User: What surface does this nanobody cover on its target, a DUF6876 domain-containing protein from Aetokthonos hydrillicola?

Target: MSGAQEKKLKGMKMKLSDKASNLLLELRNFTGSETLFYIPPFKTFNYTEGVRYLAQEAGAYWLIQLIAGFQKDKRLKAKWEILLDFQLWKLTVNEDKTAVLCCEDGNYNVILSHKIEYTNFPLSEIELFCENQVLLLPTEH

Starting nanobody: QVQLQESGGGLVQAGGSLRLSCAASGSIGSFYEMGWYRQAPGKQREFVAISTGKDSVEAGSVKGRFTISRDNAKNTVYLQMNSLEPEDTAVYYCNVKRRFREYWGQGTQVTVSA

Here is the predicted structure of the unmutated complex.
């Protein structure tokens, strides 16, 4: 790549770093999981190999812990029959490094929205599914 | 119920440019991901580029020459293809993902002559 092409690419990368771009690409390679993991102290909440990869590469075990803690939240428990089956969790990161973590059911209804004062999560957004207390990537579904 | 229509393919000389478009219709709600894949004769379909809302990534083999972009108001994804090479000759497929569903277009042919 010439120096001019490299400068043009760096200007275009003000949205994602090379590391973050590679993370986004690599997440697509997880299409299932042979192993489930849990995160203390949440013994009944598990996550897949793909979610572990995300947590490792993005420094995001805090996200798993936060979602696990919300499993006992009254707003989720109020609709537990449907939310045990399926929850959609979406993290959206703003340019000022604040973020919002949102839980929806399968019918586009917002169940809760939680503000995060600071995160260095490397992607602008990520969506995760939770099914029967297993957190997974959409591609692993 | 989602239908995809690709356009913008064709025949171009090496070094030339093309812009592919893929319009999604019948959709209610947002897509997790919109993107482009390609399949050359006798080869497996391969990843070209994806956009997940504000984030995007292009495959290493096309990085710097191809750029993905989206117009969410039109539910349309674009692939700007510059500095085309004969190796880019393939059928290009649009792909979109929403919740539990994945949708593919019928493909548009791109042919790059030496």
């Amino acid at each position: 790549m010439s120096g001019a092409q490299e400068k043009k690419l760096k200007g275009m990368k003000m949205k994602l770093s090379d590391k973050a771009s590679n993370l986004l690409l690599e997440l697509r390679n997880f299409t299932g999981s042979e192993t489930l993991f849990y995160i203390p102290p949440f013994k009944t909440f598990n996550y897949t190999e793909g979610v572990r990869y995300l947590a490792q590469e993005a420094g995001a075990y805090w996200l798993i812990q936060l979602i696990a803690g919300f499993q006992k939240d009254k707003r989720l428990k109020a609709k537990w029959e449907i939310l045990l089956d399926f929850q959609l969790w979406k993290l959206t990161v703003n340019e000022d490094k604040t973020a919002v973590l949102c839980c929806e059911d399968g019918n586009y209804n917002v169940i809760l929205s939680h503000k995060i004062e600071y995160t260095n999560f490397p992607l602008s957004e990520i969506e995760l599914f939770c099914e029967n207390q297993v957190l997974l990537l959409p591609t692993e579904h | 119920q989602v239908q995809l229509q690709e356009s913008g393919g064709g025949l171009v000389q090496a070094g030339g440019s093309l812009r592919l478009s893929c319009a999604a219709s019948g959709s209610i709600g947002s897509f997790y991901e919109m993107g482009w894949y390609r399949q050359a004769p006798g080869k497996q379909r391969e990843f070209v580029a994806i956009s997940t809302g504000k984030d995007s990534v292009e495959a290493g083999s096309v990085k710097g020459r191809f750029t993905i972009s989206r117009d969410n108001a039109k539910n349309t994804v674009y692939l700007q293809m510059n500095s085309l090479e004969p190796e880019d000759t393939a059928v290009y497929y649009c792909n979109v993902k929403r919740r539990f569903r994945e949708y593919w277009g019928q493909g548009t042919q791109v042919t790059v002559s030496a």

Expert: It covers a helical patch around target S21, L24, L25 and R28, a loop at S124, and hydrophobic residues including F86, L88 and F129. All structures and effects on binding here are computed, not measured. Numbering runs sequentially along each chain, without an antibody scheme. Each design modifies the template, meaning the best design so far.

User: What does I50->W do?

Expert: Binder I50, in CDR2, rests against target R28. With tryptophan, the model finds binding less likely. No reliable pose emerges, so crowding by the large ring is only a guess.

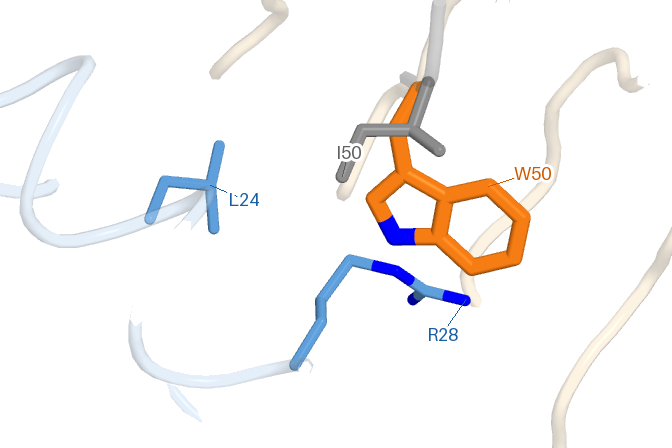
I50->W near target L24 and R28, with the old side chain gray, the new orange and target residues blue. Each close-up shows one of several predicted models, with close polar atoms joined by dashes; the text counts only contacts that most of the models share.

User: And I50->E?

Expert: This puts an acid where isoleucine touches target R28. Predicted binding is less likely, and the pose is uncertain. Perhaps the position needs a modest hydrophobic side chain more than an opposite charge.

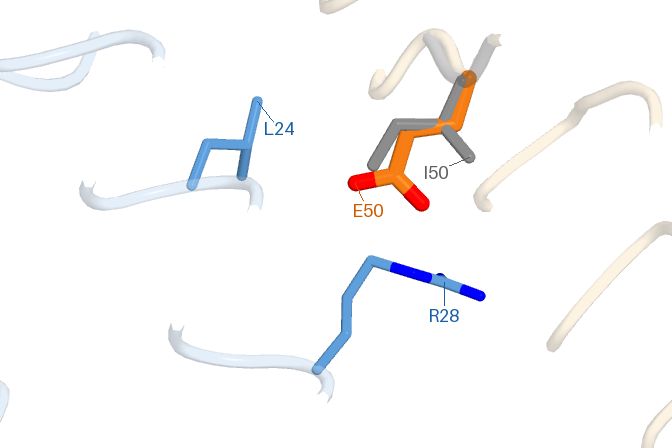
I50->E laid onto the template's pose, with target L24 and R28.

User: What about T52->K with D55->Y?

Expert: In CDR2, T52 touches target L24, while D55 contacts target L16 and hydrogen-bonds to the side chain and backbone of S124. The pair is less likely to bind, by the model, which cannot place it confidently. Losing aspartate's hydrogen bonds could matter, but neither substitution is isolated.

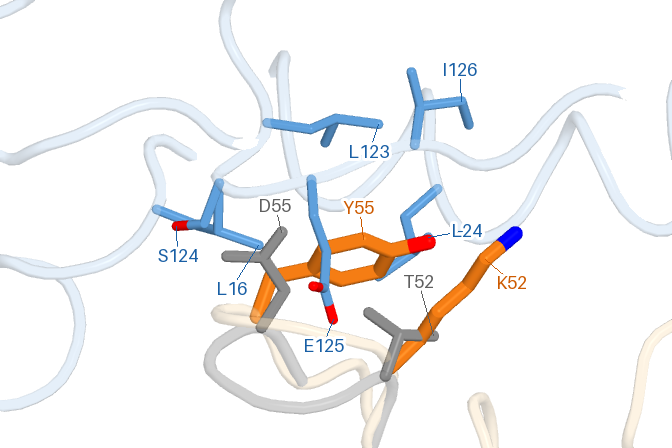
T52->K and D55->Y laid onto the template's pose, with target L16, L24 and S124.

User: And D55->E alone?

Expert: The acid bonded to target S124 grows by one carbon. The computed likelihood of binding falls, with no dependable pose. Since the charge is unchanged, reach probably matters here.

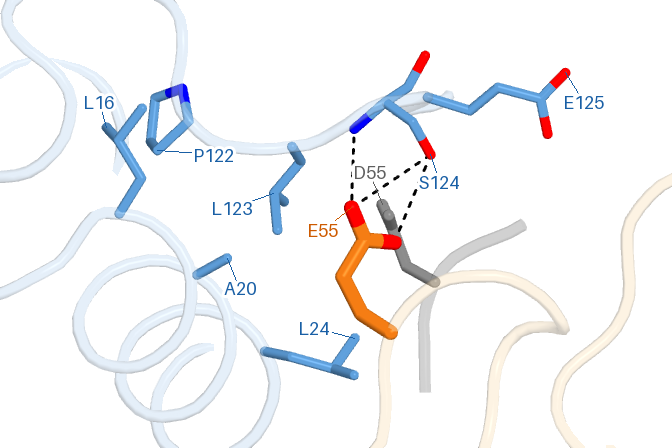
D55->E with target L16, A20, L123 and S124.

User: How does E33->D fare?

Expert: E33, in CDR1, forms a salt bridge with target R28. Shortening it makes binding less likely in the model. Aspartate may fall short of the arginine, though the pose is too uncertain to tell.

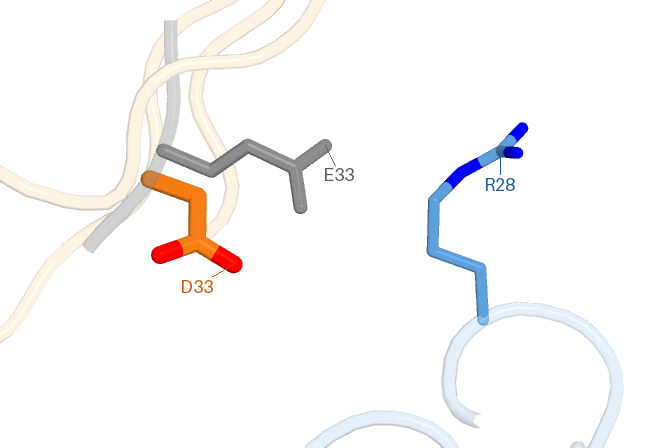
E33->D beside target R28.

User: What happens with V57->N and K97->D?

Expert: V57 in CDR2 lies against target S21 and L24, and K97 in CDR3 sits near the similarly charged target R28. This design is predicted less likely to bind and has no trustworthy pose. A polar group beside leucine might outweigh any relief of repulsion, but the effects cannot be separated.

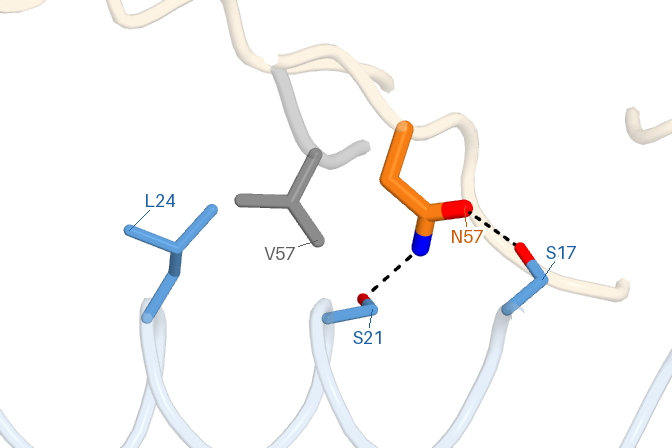
V57->N with target S17, S21 and L24.

User: And V57->Y?

Expert: An aromatic ring replaces the valine against target S21 and L24. The model rates binding less likely, so the starting nanobody remains the template. The pose is unresolved; there may be too little room beside the helix.

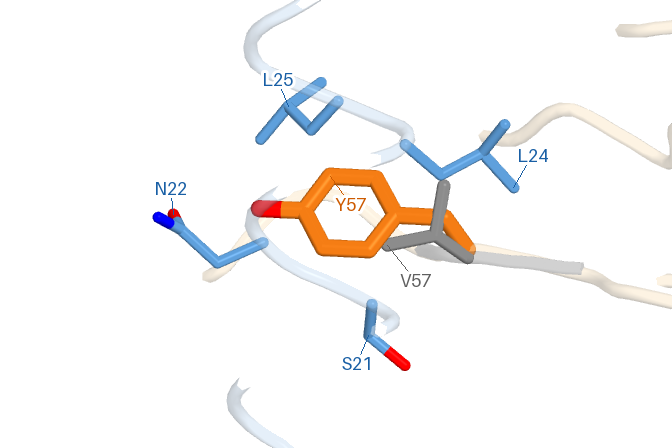
V57->Y laid onto the template's pose, with target S21, L24 and L25.

User: What does R99->G do?

Expert: R99, in CDR3, leans on target L88 and Y108 and forms a salt bridge with E104. With glycine, the design is far more likely to bind, by the model, and becomes the template.

The pose shifts, and the G99 backbone hydrogen-bonds to target E127. Binder K54 gains a salt bridge to target E95 and a backbone hydrogen bond to S124. Framework F47 moves from target L25 to R28, while binder E33 loses its bridge to R28. Removing a long side chain and freeing the backbone plausibly lets the whole nanobody settle better, even at the cost of existing salt bridges.

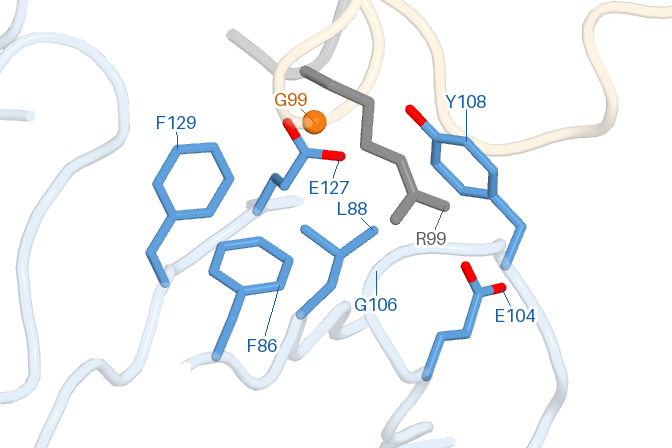
R99->G with target L88, E104, Y108 and E127.

User: What about F31->H with D55->Y?

Expert: In this template, F31 in CDR1 touches target K90 and bonds to it through the backbone; D55 contacts target L123 and hydrogen-bonds to S124. The modelled chance of binding drops. In a different pose, H31 meets target L88 and F129 and hydrogen-bonds to E127, while Y55 finds no lasting partner. Losing the hold on S124 is a plausible cause, though either substitution could contribute.

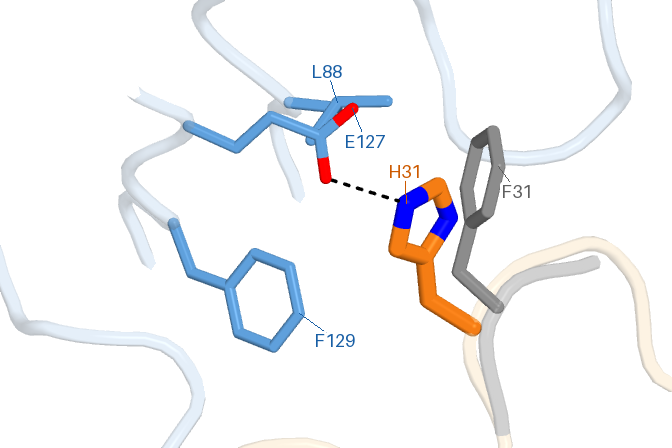
F31->H with target L88, E127 and F129, the old binder laid onto the new pose.

User: And V57->A?

Expert: V57 now sits against target S21, L24 and L25. Alanine makes binding more likely in the prediction, and is carried forward. It keeps those contacts, binder F47 regains target L25, and binder F100 trades target H141 for G106. A small nonpolar group may let the helix sit closer, consistent with the poorer tyrosine and asparagine designs on the starting template.

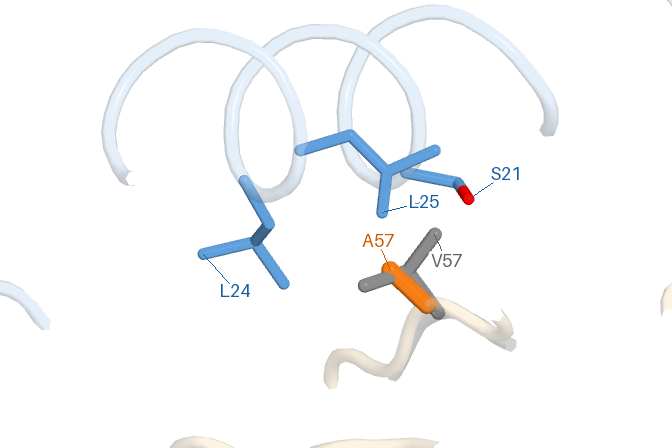
V57->A with target S21, L24 and L25.

User: How does R98->Q fare?

Expert: R98, in CDR3, forms a salt bridge with target E104, lies against Y108 and makes a backbone hydrogen bond to it. The model judges this design far less likely to bind. Glutamine only grazes Y108, and the pose shifts: binder Y32 leaves target E125, I126 and E127, while binder F31 picks up K90, E125 and E127. Arginine may help hold the neighboring loops in position.

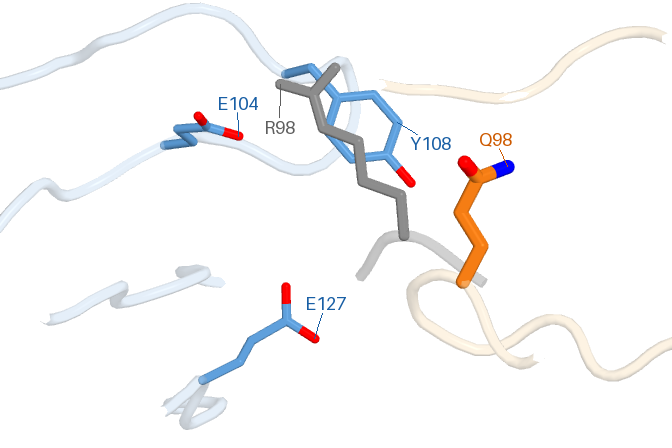
R98->Q with target E104, Y108 and E127.

User: And R98->E?

Expert: This reverses the charge facing target E104 and Y108. Binding becomes far less likely, by the model. E98 still touches and hydrogen-bonds to Y108, binder R101 gains a bond there too, and binder F31 meets target K90. Yet the salt bridge and binder Y32's packing along E125 to E127 disappear. Both replacements share those losses, suggesting that contact with Y108 is not enough.

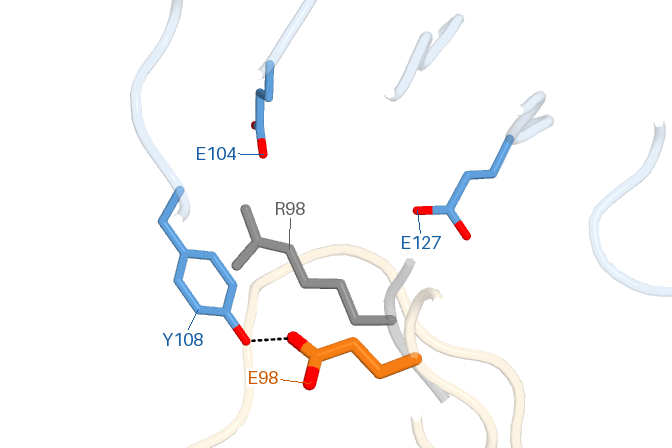
R98->E with target E104, Y108 and E127.

User: What does S56->I do?

Expert: S56, in CDR2, hydrogen-bonds through its backbone to target S21. The predicted likelihood of binding is about the same, so the template keeps serine. Isoleucine merely brushes target S21 and L24, probably burying too little surface to help.

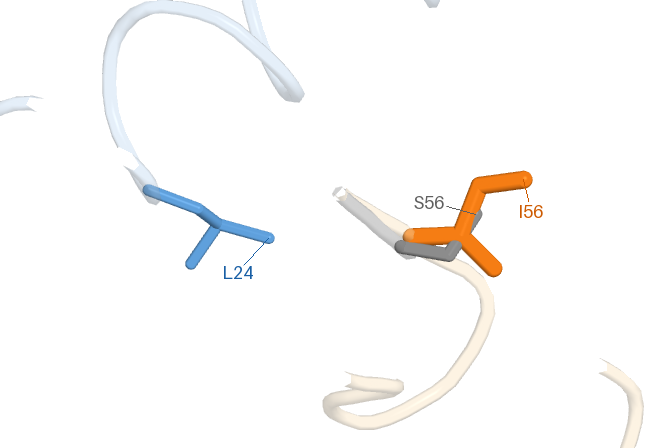
S56->I beside target L24.

User: What about T52->V with K54->R?

Expert: T52 now only skims target L24 and S124, while K54 has its salt bridge to E95 and backbone bond to S124. Together these CDR2 substitutions are more likely to bind in the model, and both enter the template. V52 nestles against target L24 and E125. R54 keeps lysine's interactions, adds packing against E95 and S124, and hydrogen-bonds to the backbone of target V93. Swapping a hydroxyl for a methyl may suit the leucine, and arginine offers more hydrogen-bond donors, but neither can take sole credit.

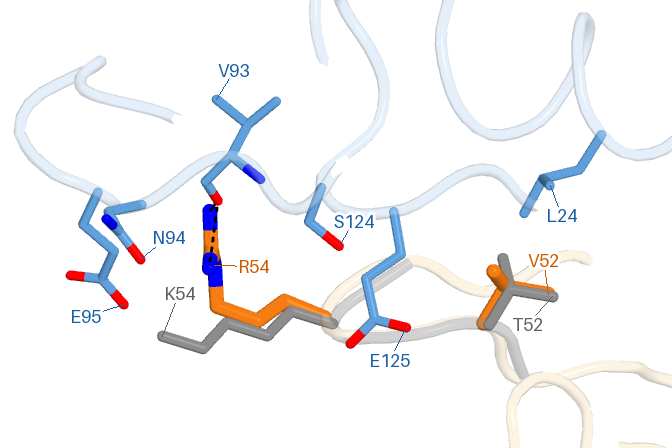
T52->V and K54->R with target L24, V93, E95, S124 and E125.

User: And D55->N?

Expert: D55 here contacts target A20 and L123 and hydrogen-bonds to S124. The model sees binding as about equally likely, and aspartate stays. Asparagine loses A20 but retains L123 and the bonds to S124. Alongside the glutamate and tyrosine designs, this suggests that size and hydrogen bonding matter more than charge.

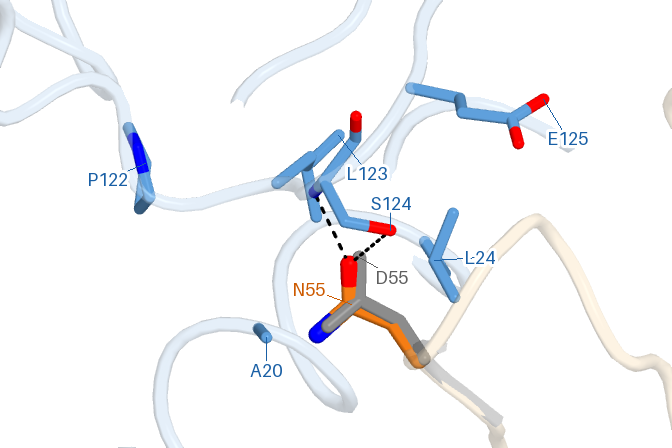
D55->N with target A20, L123 and S124.

User: How does R54->Q fare?

Expert: R54 engages target V93, E95 and S124. The computed chance of binding is essentially unchanged, so the template stands. Glutamine keeps the packing and backbone bond at S124 but gives up V93 and E95. Those arginine contacts therefore look dispensable, which hints, without proving, that V52 matters in the earlier pair.

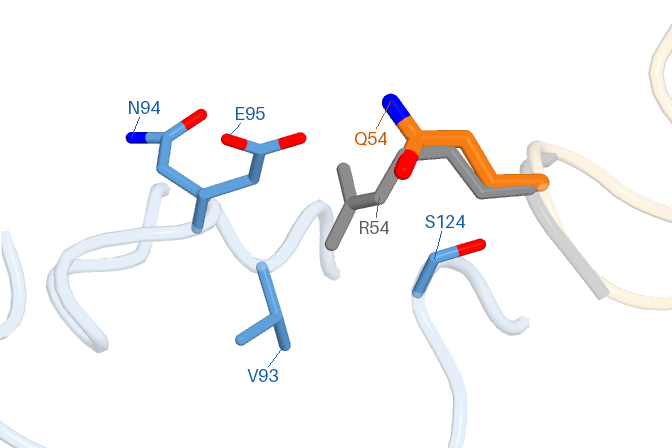
R54->Q with target V93, E95 and S124.

User: Which design is best overall?

Expert: The one carrying T52->V, K54->R, V57->A and R99->G. By the model, it is far more likely to bind than the starting nanobody, and its interface is predicted with confidence.

Sequence: QVQLQESGGGLVQAGGSLRLSCAASGSIGSFYEMGWYRQAPGKQREFVAISVGRDSAEAGSVKGRFTISRDNAKNTVYLQMNSLEPEDTAVYYCNVKRGFREYWGQGTQVTVSA

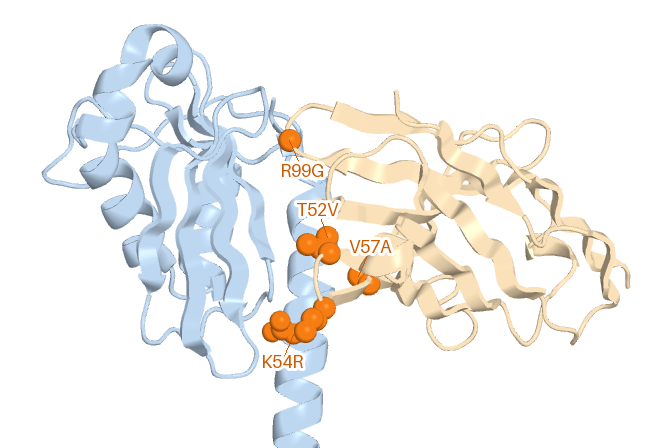
The whole complex, with the target pale blue, the binder pale orange and side chains that differ from the start as orange spheres.

User: What does this target want from a binder?

Expert: Against the target helix, the predictions favor compact nonpolar side chains: A57 on S21, L24 and L25, and probably V52 on L24. The framework aromatics Y37 and F47 cover target R28. At target S124, they favor a short hydrogen-bonding residue at binder position 55, aspartate or asparagine, and a backbone bond from position 54, where arginine and glutamine both serve.

Along target E125 to E127, the favored arrangement has binder Y32 lying on the strand and glycine at 99 bonding through its backbone. Binder R98 and R101 meet target Y108, and binder F100 covers F86, G106 and F129. Arginine is strongly preferred at 98, although its bridge to E104 is absent from the best design. The roles of Y32, Y37, F47, F100 and R101 rest on modelled contacts alone.

The predictions argue against glutamine or glutamate at 98, arginine at 99, longer side chains at 55 and bulk at 57. In the starting design, they also disfavor tryptophan or glutamate at 50 and aspartate at 33.